# Fitting a nanobody to ClpS

A protein surface that mixes aromatic rings, polar groups and exposed backbone poses a chemical problem: a binder must cover the oily parts without stranding groups that need hydrogen bonds. Here that surface belongs to the ATP-dependent Clp protease adapter protein ClpS from Actinomycetes, and the binder is a 115-residue nanobody. All structures and outcomes are computed predictions rather than measurements.

Target sequence: MTQPTSSPAPSEEQTSAPSWRTVVHDDPINLMSYVAWVFESYFGFDAMTANRLMMEVHTRGRAVVSSGSREAMETDVQAMHTYGLLATIEGDS

Starting binder: QLQLVESGGGLVQAGGSMRLSCAASRNLGGSLMGWHRQAPGKQRELVAKINARRIDYADSVKGRFTISRDNTKNTVYLQMNSLKVEDTAVYYCAARDVFEMERYWGQGTQVTVSS

This is the structural model for those sequences.
Amino acid sequence: MTQPTSSPAPSEEQTSAPSWRTVVHDDPINLMSYVAWVFESYFGFDAMTANRLMMEVHTRGRAVVSSGSREAMETDVQAMHTYGLLATIEGDS
Amino acid sequence: QLQLVESGGGLVQAGGSMRLSCAASRNLGGSLMGWHRQAPGKQRELVAKINARRIDYADSVKGRFTISRDNTKNTVYLQMNSLKVEDTAVYYCAARDVFEMERYWGQGTQVTVSS
Repeated sequence: MTQPTSSPAPSEEQTSAPSWRTVVHDDPINLMSYVAWVFESYFGFDAMTANRLMMEVHTRGRAVVSSGSREAMETDVQAMHTYGLLATIEGDS
Repeated sequence: QLQLVESGGGLVQAGGSMRLSCAASRNLGGSLMGWHRQAPGKQRELVAKINARRIDYADSVKGRFTISRDNTKNTVYLQMNSLKVEDTAVYYCAARDVFEMERYWGQGTQVTVSS
């Protein structure tokens, strides 16, 4: 058995673009009901999903609420800041 | 207080097009806005809604109506093409004010589609 030669150039399109995320963090000021309302109203989650993510923020200190391009995630973080939530962007790098 | 002002309604022949506009009195930051309608003798129903990540349409209008938003003008639009007599209704703009945790409605604009 010969050793493998170099593979053909990668051409996979699945997950080829870096995935950026918007992360909302727990904070001492905002009511849990307000946080869930923001998730429903801005991101369009149904009530069950919005409450689950809010509980994740509360119990684990953070939750990923959006993923996509860097520009889109920066827009989402700015919206969260406008609504008084603590949020950051995370990338693969 | 948030105010929503609809414009663009009126009379149009079946097969025609019309665009509705709804201007909000302040920036809503990409939160939910949308259009509902109420035909005579029927309950108010969702037509289209838009927020930061999603656009949803009622099945009866998919492919004919397009919702869009211009956040710099605090305005949501409903482009209505291939209008049918069944689309005749009062169209209401709705929006959520995320900061105040409230939902607001406009006064409505009549759309009448004649055969």

Numbering runs sequentially along each chain rather than following an antibody scheme. Each round edits the binder's best version so far, called the reference. CDR1, CDR2 and CDR3 are its binding loops.

## Round 1

Problem: How does R53Y, in CDR2, compare with the starting reference?

Solution: It probably matches the reference. Neither version settles into a reliable pose, so contacts cannot explain the tie. R53 stays.

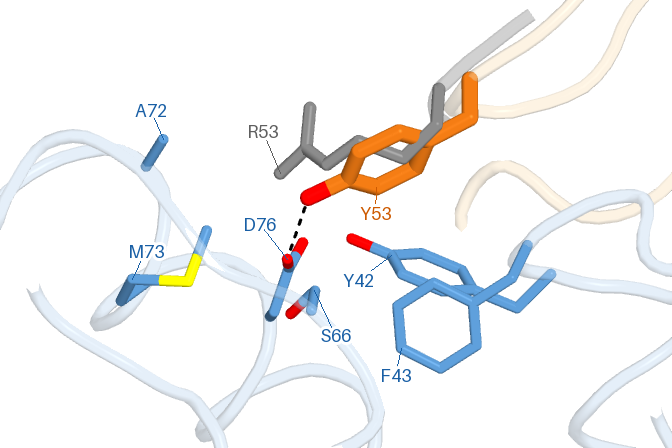
R53Y, with the old side chain gray, the new one orange, and target residues including Y42, F43 and D76 blue. Here and below, any dashes link polar atoms that lie close in one sampled model; the description keeps to bonds found in a majority of the models.

## Round 2

Problem: What consequence does R96N, in CDR3, have for binding?

Solution: Predicted binding becomes far stronger, and R96N joins the reference. A credible pose now appears, with N96 lying against target W37 and S41 and hydrogen-bonding to the latter. A compact, neutral amide plausibly fits where long, charged arginine cannot.

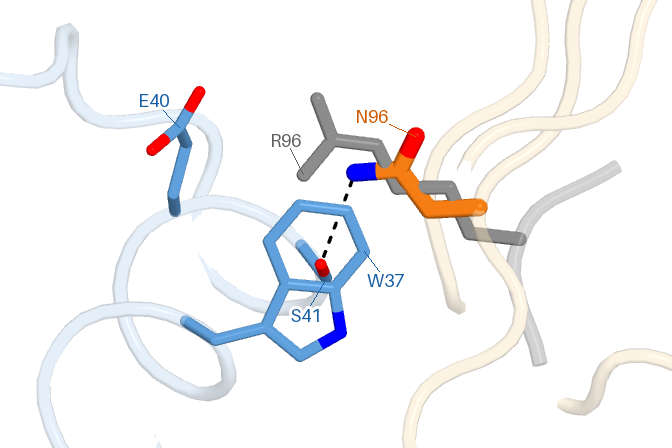
R96N beside target W37, E40 and S41.

## Round 3

Problem: How does V98W+F99W, in CDR3, look for binding?

Solution: Very poor; modelled binding deteriorates sharply. Originally both residues rest on target Y83, while V98 also meets target Y34 and hydrogen-bonds through its backbone to target W37. With two tryptophans, no dependable pose remains. Crowding is plausible, though neither edit can be blamed alone.

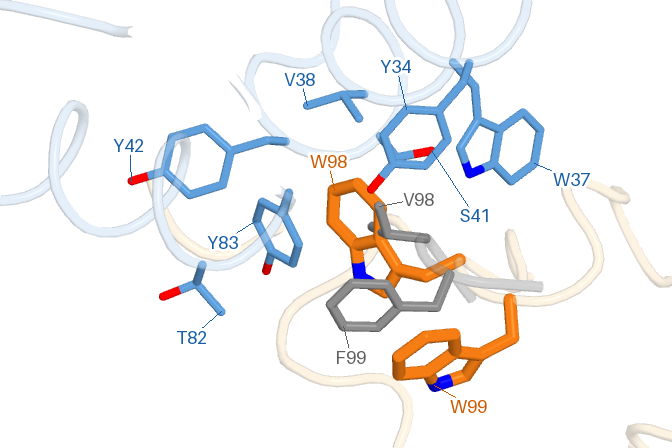
V98W+F99W with target residues including Y34, W37 and Y83.

## Round 4

Problem: Would L28I, in CDR1, tighten or loosen the grip?

Solution: Neither, likely. Both isomers only graze target Y83, so moving the branch point seems to matter little. L28 stays.

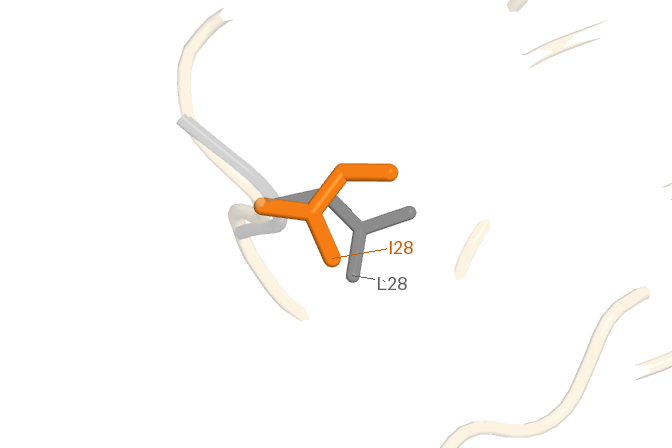
L28I, with no target residue close enough to draw.

## Round 5

Problem: Is the F99Y variant likely to gain or lose affinity?

Solution: Likely to lose it. The ring still sits on target Y83, and its new hydroxyl hydrogen-bonds to the backbone of target T82. That bond may not repay the cost of stripping water from the hydroxyl.

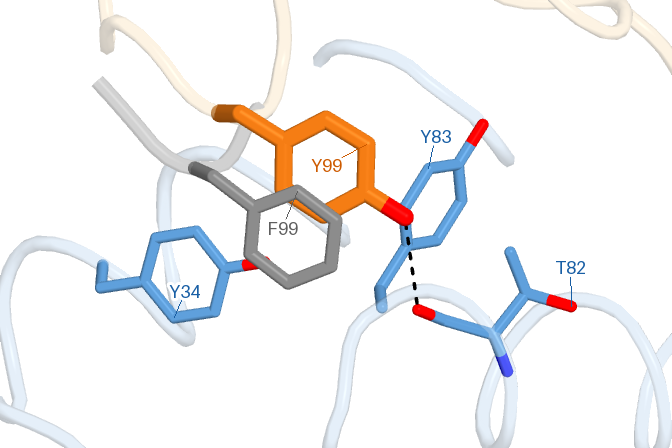
F99Y near target Y34, T82 and Y83.

## Round 6

Problem: Does K49M+R53D, in CDR2, bind more tightly than the reference?

Solution: No; predicted binding is far weaker. K49 brushes target G44, whereas M49 makes no lasting contact. R53 forms a salt bridge with target D76, whereas D53 merely skims target T75. New contacts elsewhere, including a bridge from binder R54 to target D76, do not compensate. Placing an acid near an acid is the likely problem, but the edits are not separated.

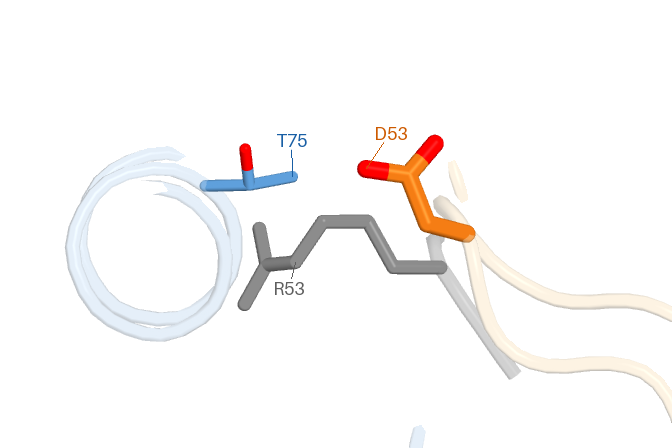
R53D near target T75, with the old binder laid onto the new pose.

## Round 7

Problem: How does D97E, in CDR3, compare with the reference?

Solution: It probably outperforms the reference, and is carried forward. Both residues hydrogen-bond to target W37 through their backbone, so the contacts do not explain why the longer acid helps.

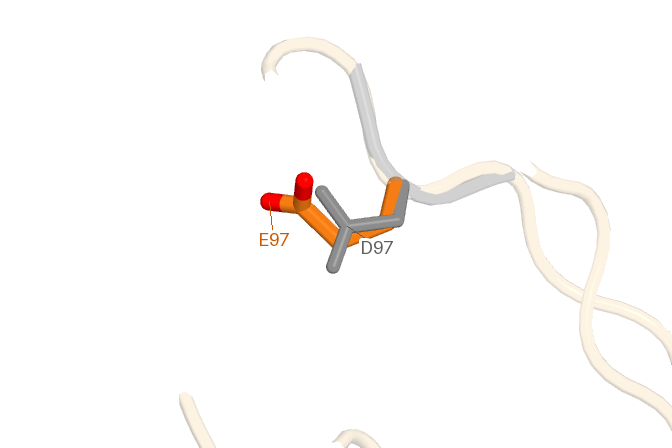
D97E, with no target residue near enough to show.

## Round 8

Problem: What does R54L, in CDR2, do to binding?

Solution: Computed binding becomes far weaker. R54 lies against target G44, while leucine hardly reaches target F43. Despite some new contacts nearby, binder A52 and R53 lose their hydrogen bonds to the target backbone at Y42 and A72. Arginine may help hold this loop in register.

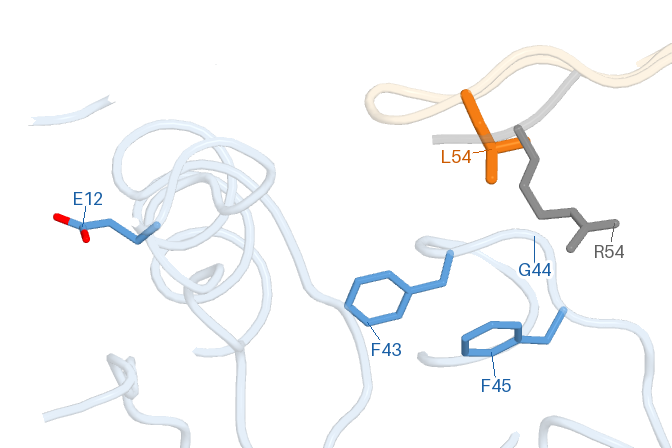
R54L with target E12, F43, G44 and F45.

## Round 9

Problem: How does V98Y look for binding?

Solution: Poor; predicted binding deteriorates. Tyrosine keeps the backbone bond to target W37 and contact with target Y83, but trades target Y34 for V38, S41 and Y42. Meanwhile, binder S31 and N96 lose packing against target S41, and binder M101 against target S33. The larger ring appears to gain contacts at its neighbors' expense.

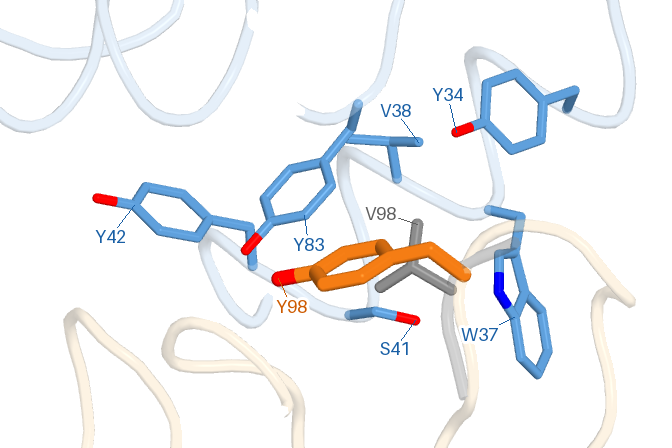
V98Y among target Y34, W37, V38, S41, Y42 and Y83.

## Round 10

Problem: Would R54F tighten or loosen the grip?

Solution: It is expected to loosen it greatly. Packing moves from target G44 to F43, and binder A52 and R53 lose the same hydrogen bonds as with leucine. Hydrophobic bulk, whether aromatic or aliphatic, seems a poor substitute for arginine here.

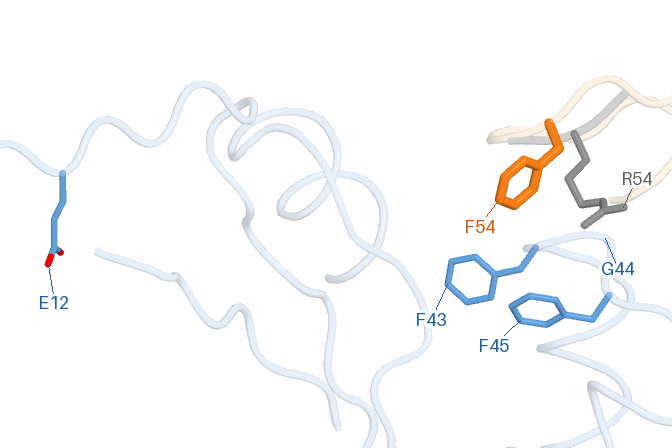
R54F with target E12, F43, G44 and F45.

## Round 11

Problem: Is M101Y, in CDR3, likely to gain or lose affinity?

Solution: Likely to lose a great deal. Methionine spans target S33, Y34 and W37. Tyrosine gives up target Y34, and binder E97 loses its backbone bond to target W37. A flexible chain presumably follows this helix better than a rigid ring.

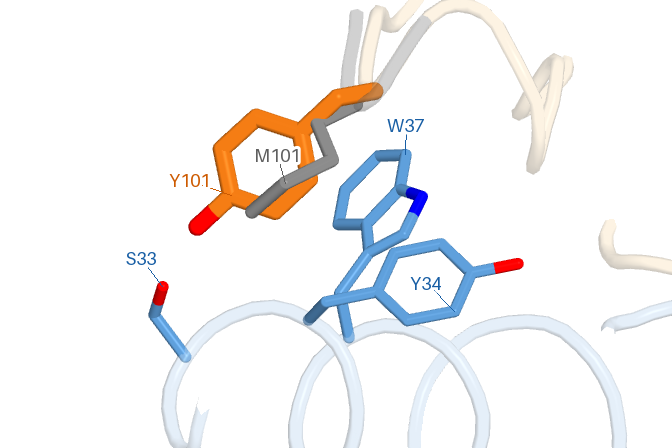
M101Y beside target S33, Y34 and W37.

## Round 12

Problem: Does N51S+E102R, spanning CDR2 and CDR3, bind more tightly than the reference?

Solution: Yes, it is predicted to, and both edits are kept. N51 hydrogen-bonds to the backbone of target S41 and leans on target F43 and G44; S51 instead bonds to the backbone of those last two. Binder R54 gains contact with target F43, while binder S31 leaves target S41. Position 102 only grazes target W37 either way. Serine may suit the target's backbone better, but the charge reversal could also contribute.

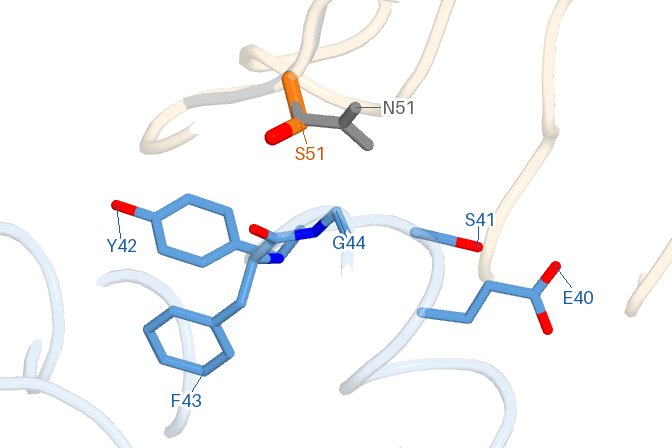
N51S alongside target E40 through G44.

## Round 13

Problem: How does A52F+N96Q, in CDR2 and CDR3, compare with the reference?

Solution: It probably underperforms the reference. F52 retains alanine's packing and backbone bond with target Y42 and also reaches target T75. Q96 keeps contact with target W37 and the bond to target S41, but no longer nestles against that serine. Binder F99 also loses target T82. Either enlargement could disturb the fit.

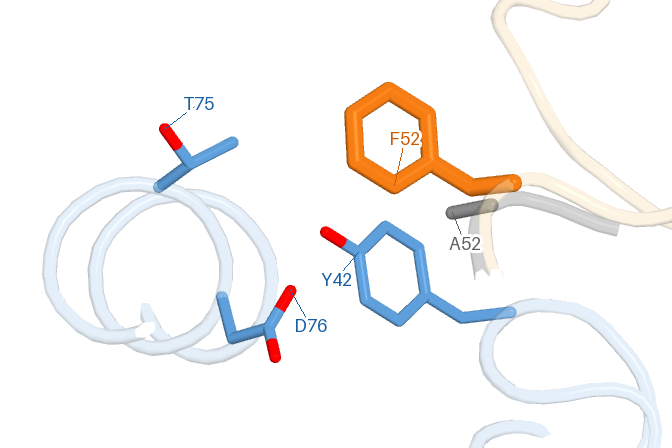
A52F near target Y42, T75 and D76.

## Round 14

Problem: What consequence does N96L have for binding?

Solution: Modelled binding becomes weaker. Leucine, similar in size to asparagine, still fits against target W37 and S41 but cannot hydrogen-bond to the serine. This suggests the polar group matters as well as the shape.

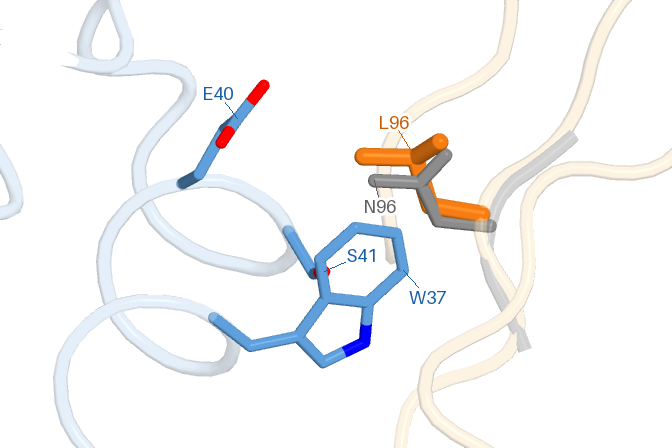
N96L beside target W37, E40 and S41.

## Round 15

Problem: How does F99L look for binding?

Solution: Unremarkable, with predicted binding about unchanged. Leucine keeps target Y83 but not T82, and binder E97, V98 and M101 lose contacts with target W37, Y34 and S33, respectively. The contacts do not explain why these losses cost so little. F99 stays.

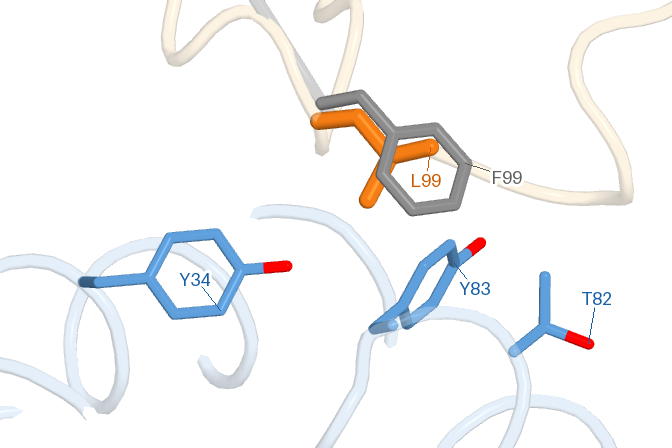
F99L near target Y34, T82 and Y83, with the old binder laid onto the new pose.

## Round 16

Problem: Would N96G tighten or loosen the grip?

Solution: Loosen it greatly, by prediction. Glycine loses asparagine's packing and hydrogen bond at target S41 and scarcely meets target W37. Losing both kinds of contact, perhaps with added loop flexibility, may explain a larger setback than with leucine.

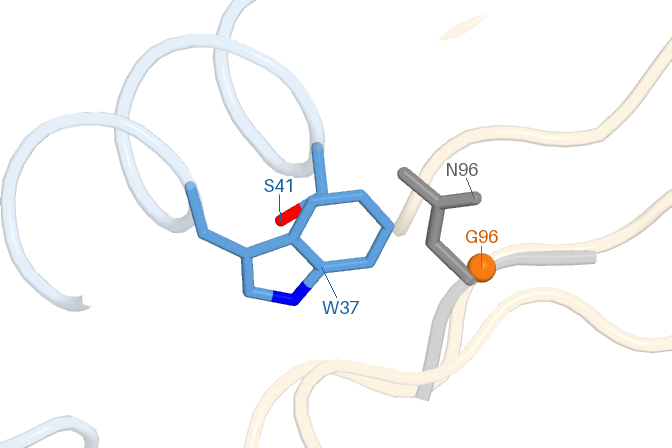
N96G beside target W37 and S41.

## Round 17

Problem: Is R102F likely to gain or lose affinity?

Solution: Likely to lose heavily. Arginine only brushes target W37, phenylalanine finds no steady contact, and the pose shifts. So slight a contact cannot account for the drop, which may reflect charge or loop shape.

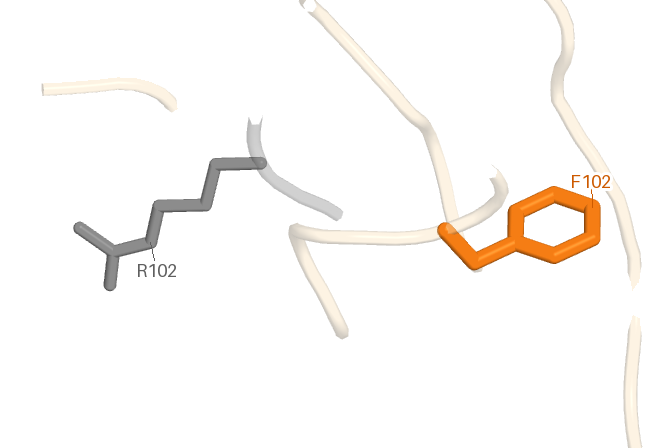
R102F, with the old binder laid onto the new pose and no target residue close enough to draw.

## What this target wants

The best design carries N51S+R96N+D97E+E102R. It has a confidently modelled interface and is predicted to bind far better than the start.

Final binder: QLQLVESGGGLVQAGGSMRLSCAASRNLGGSLMGWHRQAPGKQRELVAKISARRIDYADSVKGRFTISRDNTKNTVYLQMNSLKVEDTAVYYCAANEVFEMRRYWGQGTQVTVSS

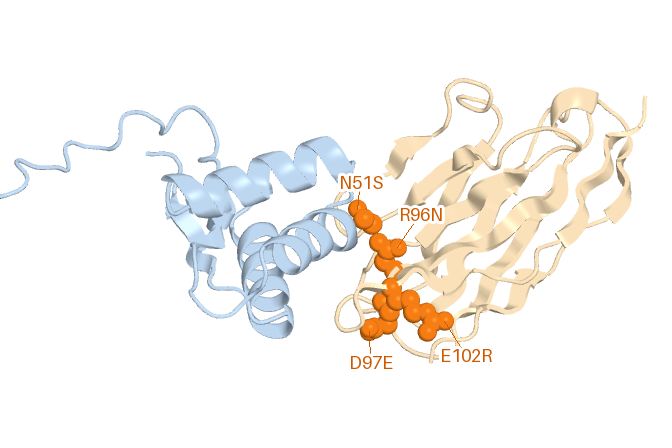
The final complex, with the target pale blue, the binder pale orange and the side chains that differ from the start as orange spheres.

In CDR3, the predictions favor a compact amide at 96 that covers target W37 and hydrogen-bonds to target S41. Around it they favor glutamate at 97, small hydrophobic valine at 98, nonpolar phenylalanine or leucine at 99 against target Y83, and flexible methionine at 101. Arginine at 102, like serine at 51, comes from a paired gain.

In CDR2, they favor small S51 and A52 bonding to the target backbone from Y42 to G44, R53 pairing with target D76, and R54 lying over target F43 and G44. CDR1 adds a backbone bond from L32 to target S41.

The predictions disfavor large rings at 98 and 101, a hydroxyl on the ring at 99, hydrophobic replacements at 54 and 102, and probably an acid at 53. Extra contacts tend not to pay when neighboring residues lose theirs.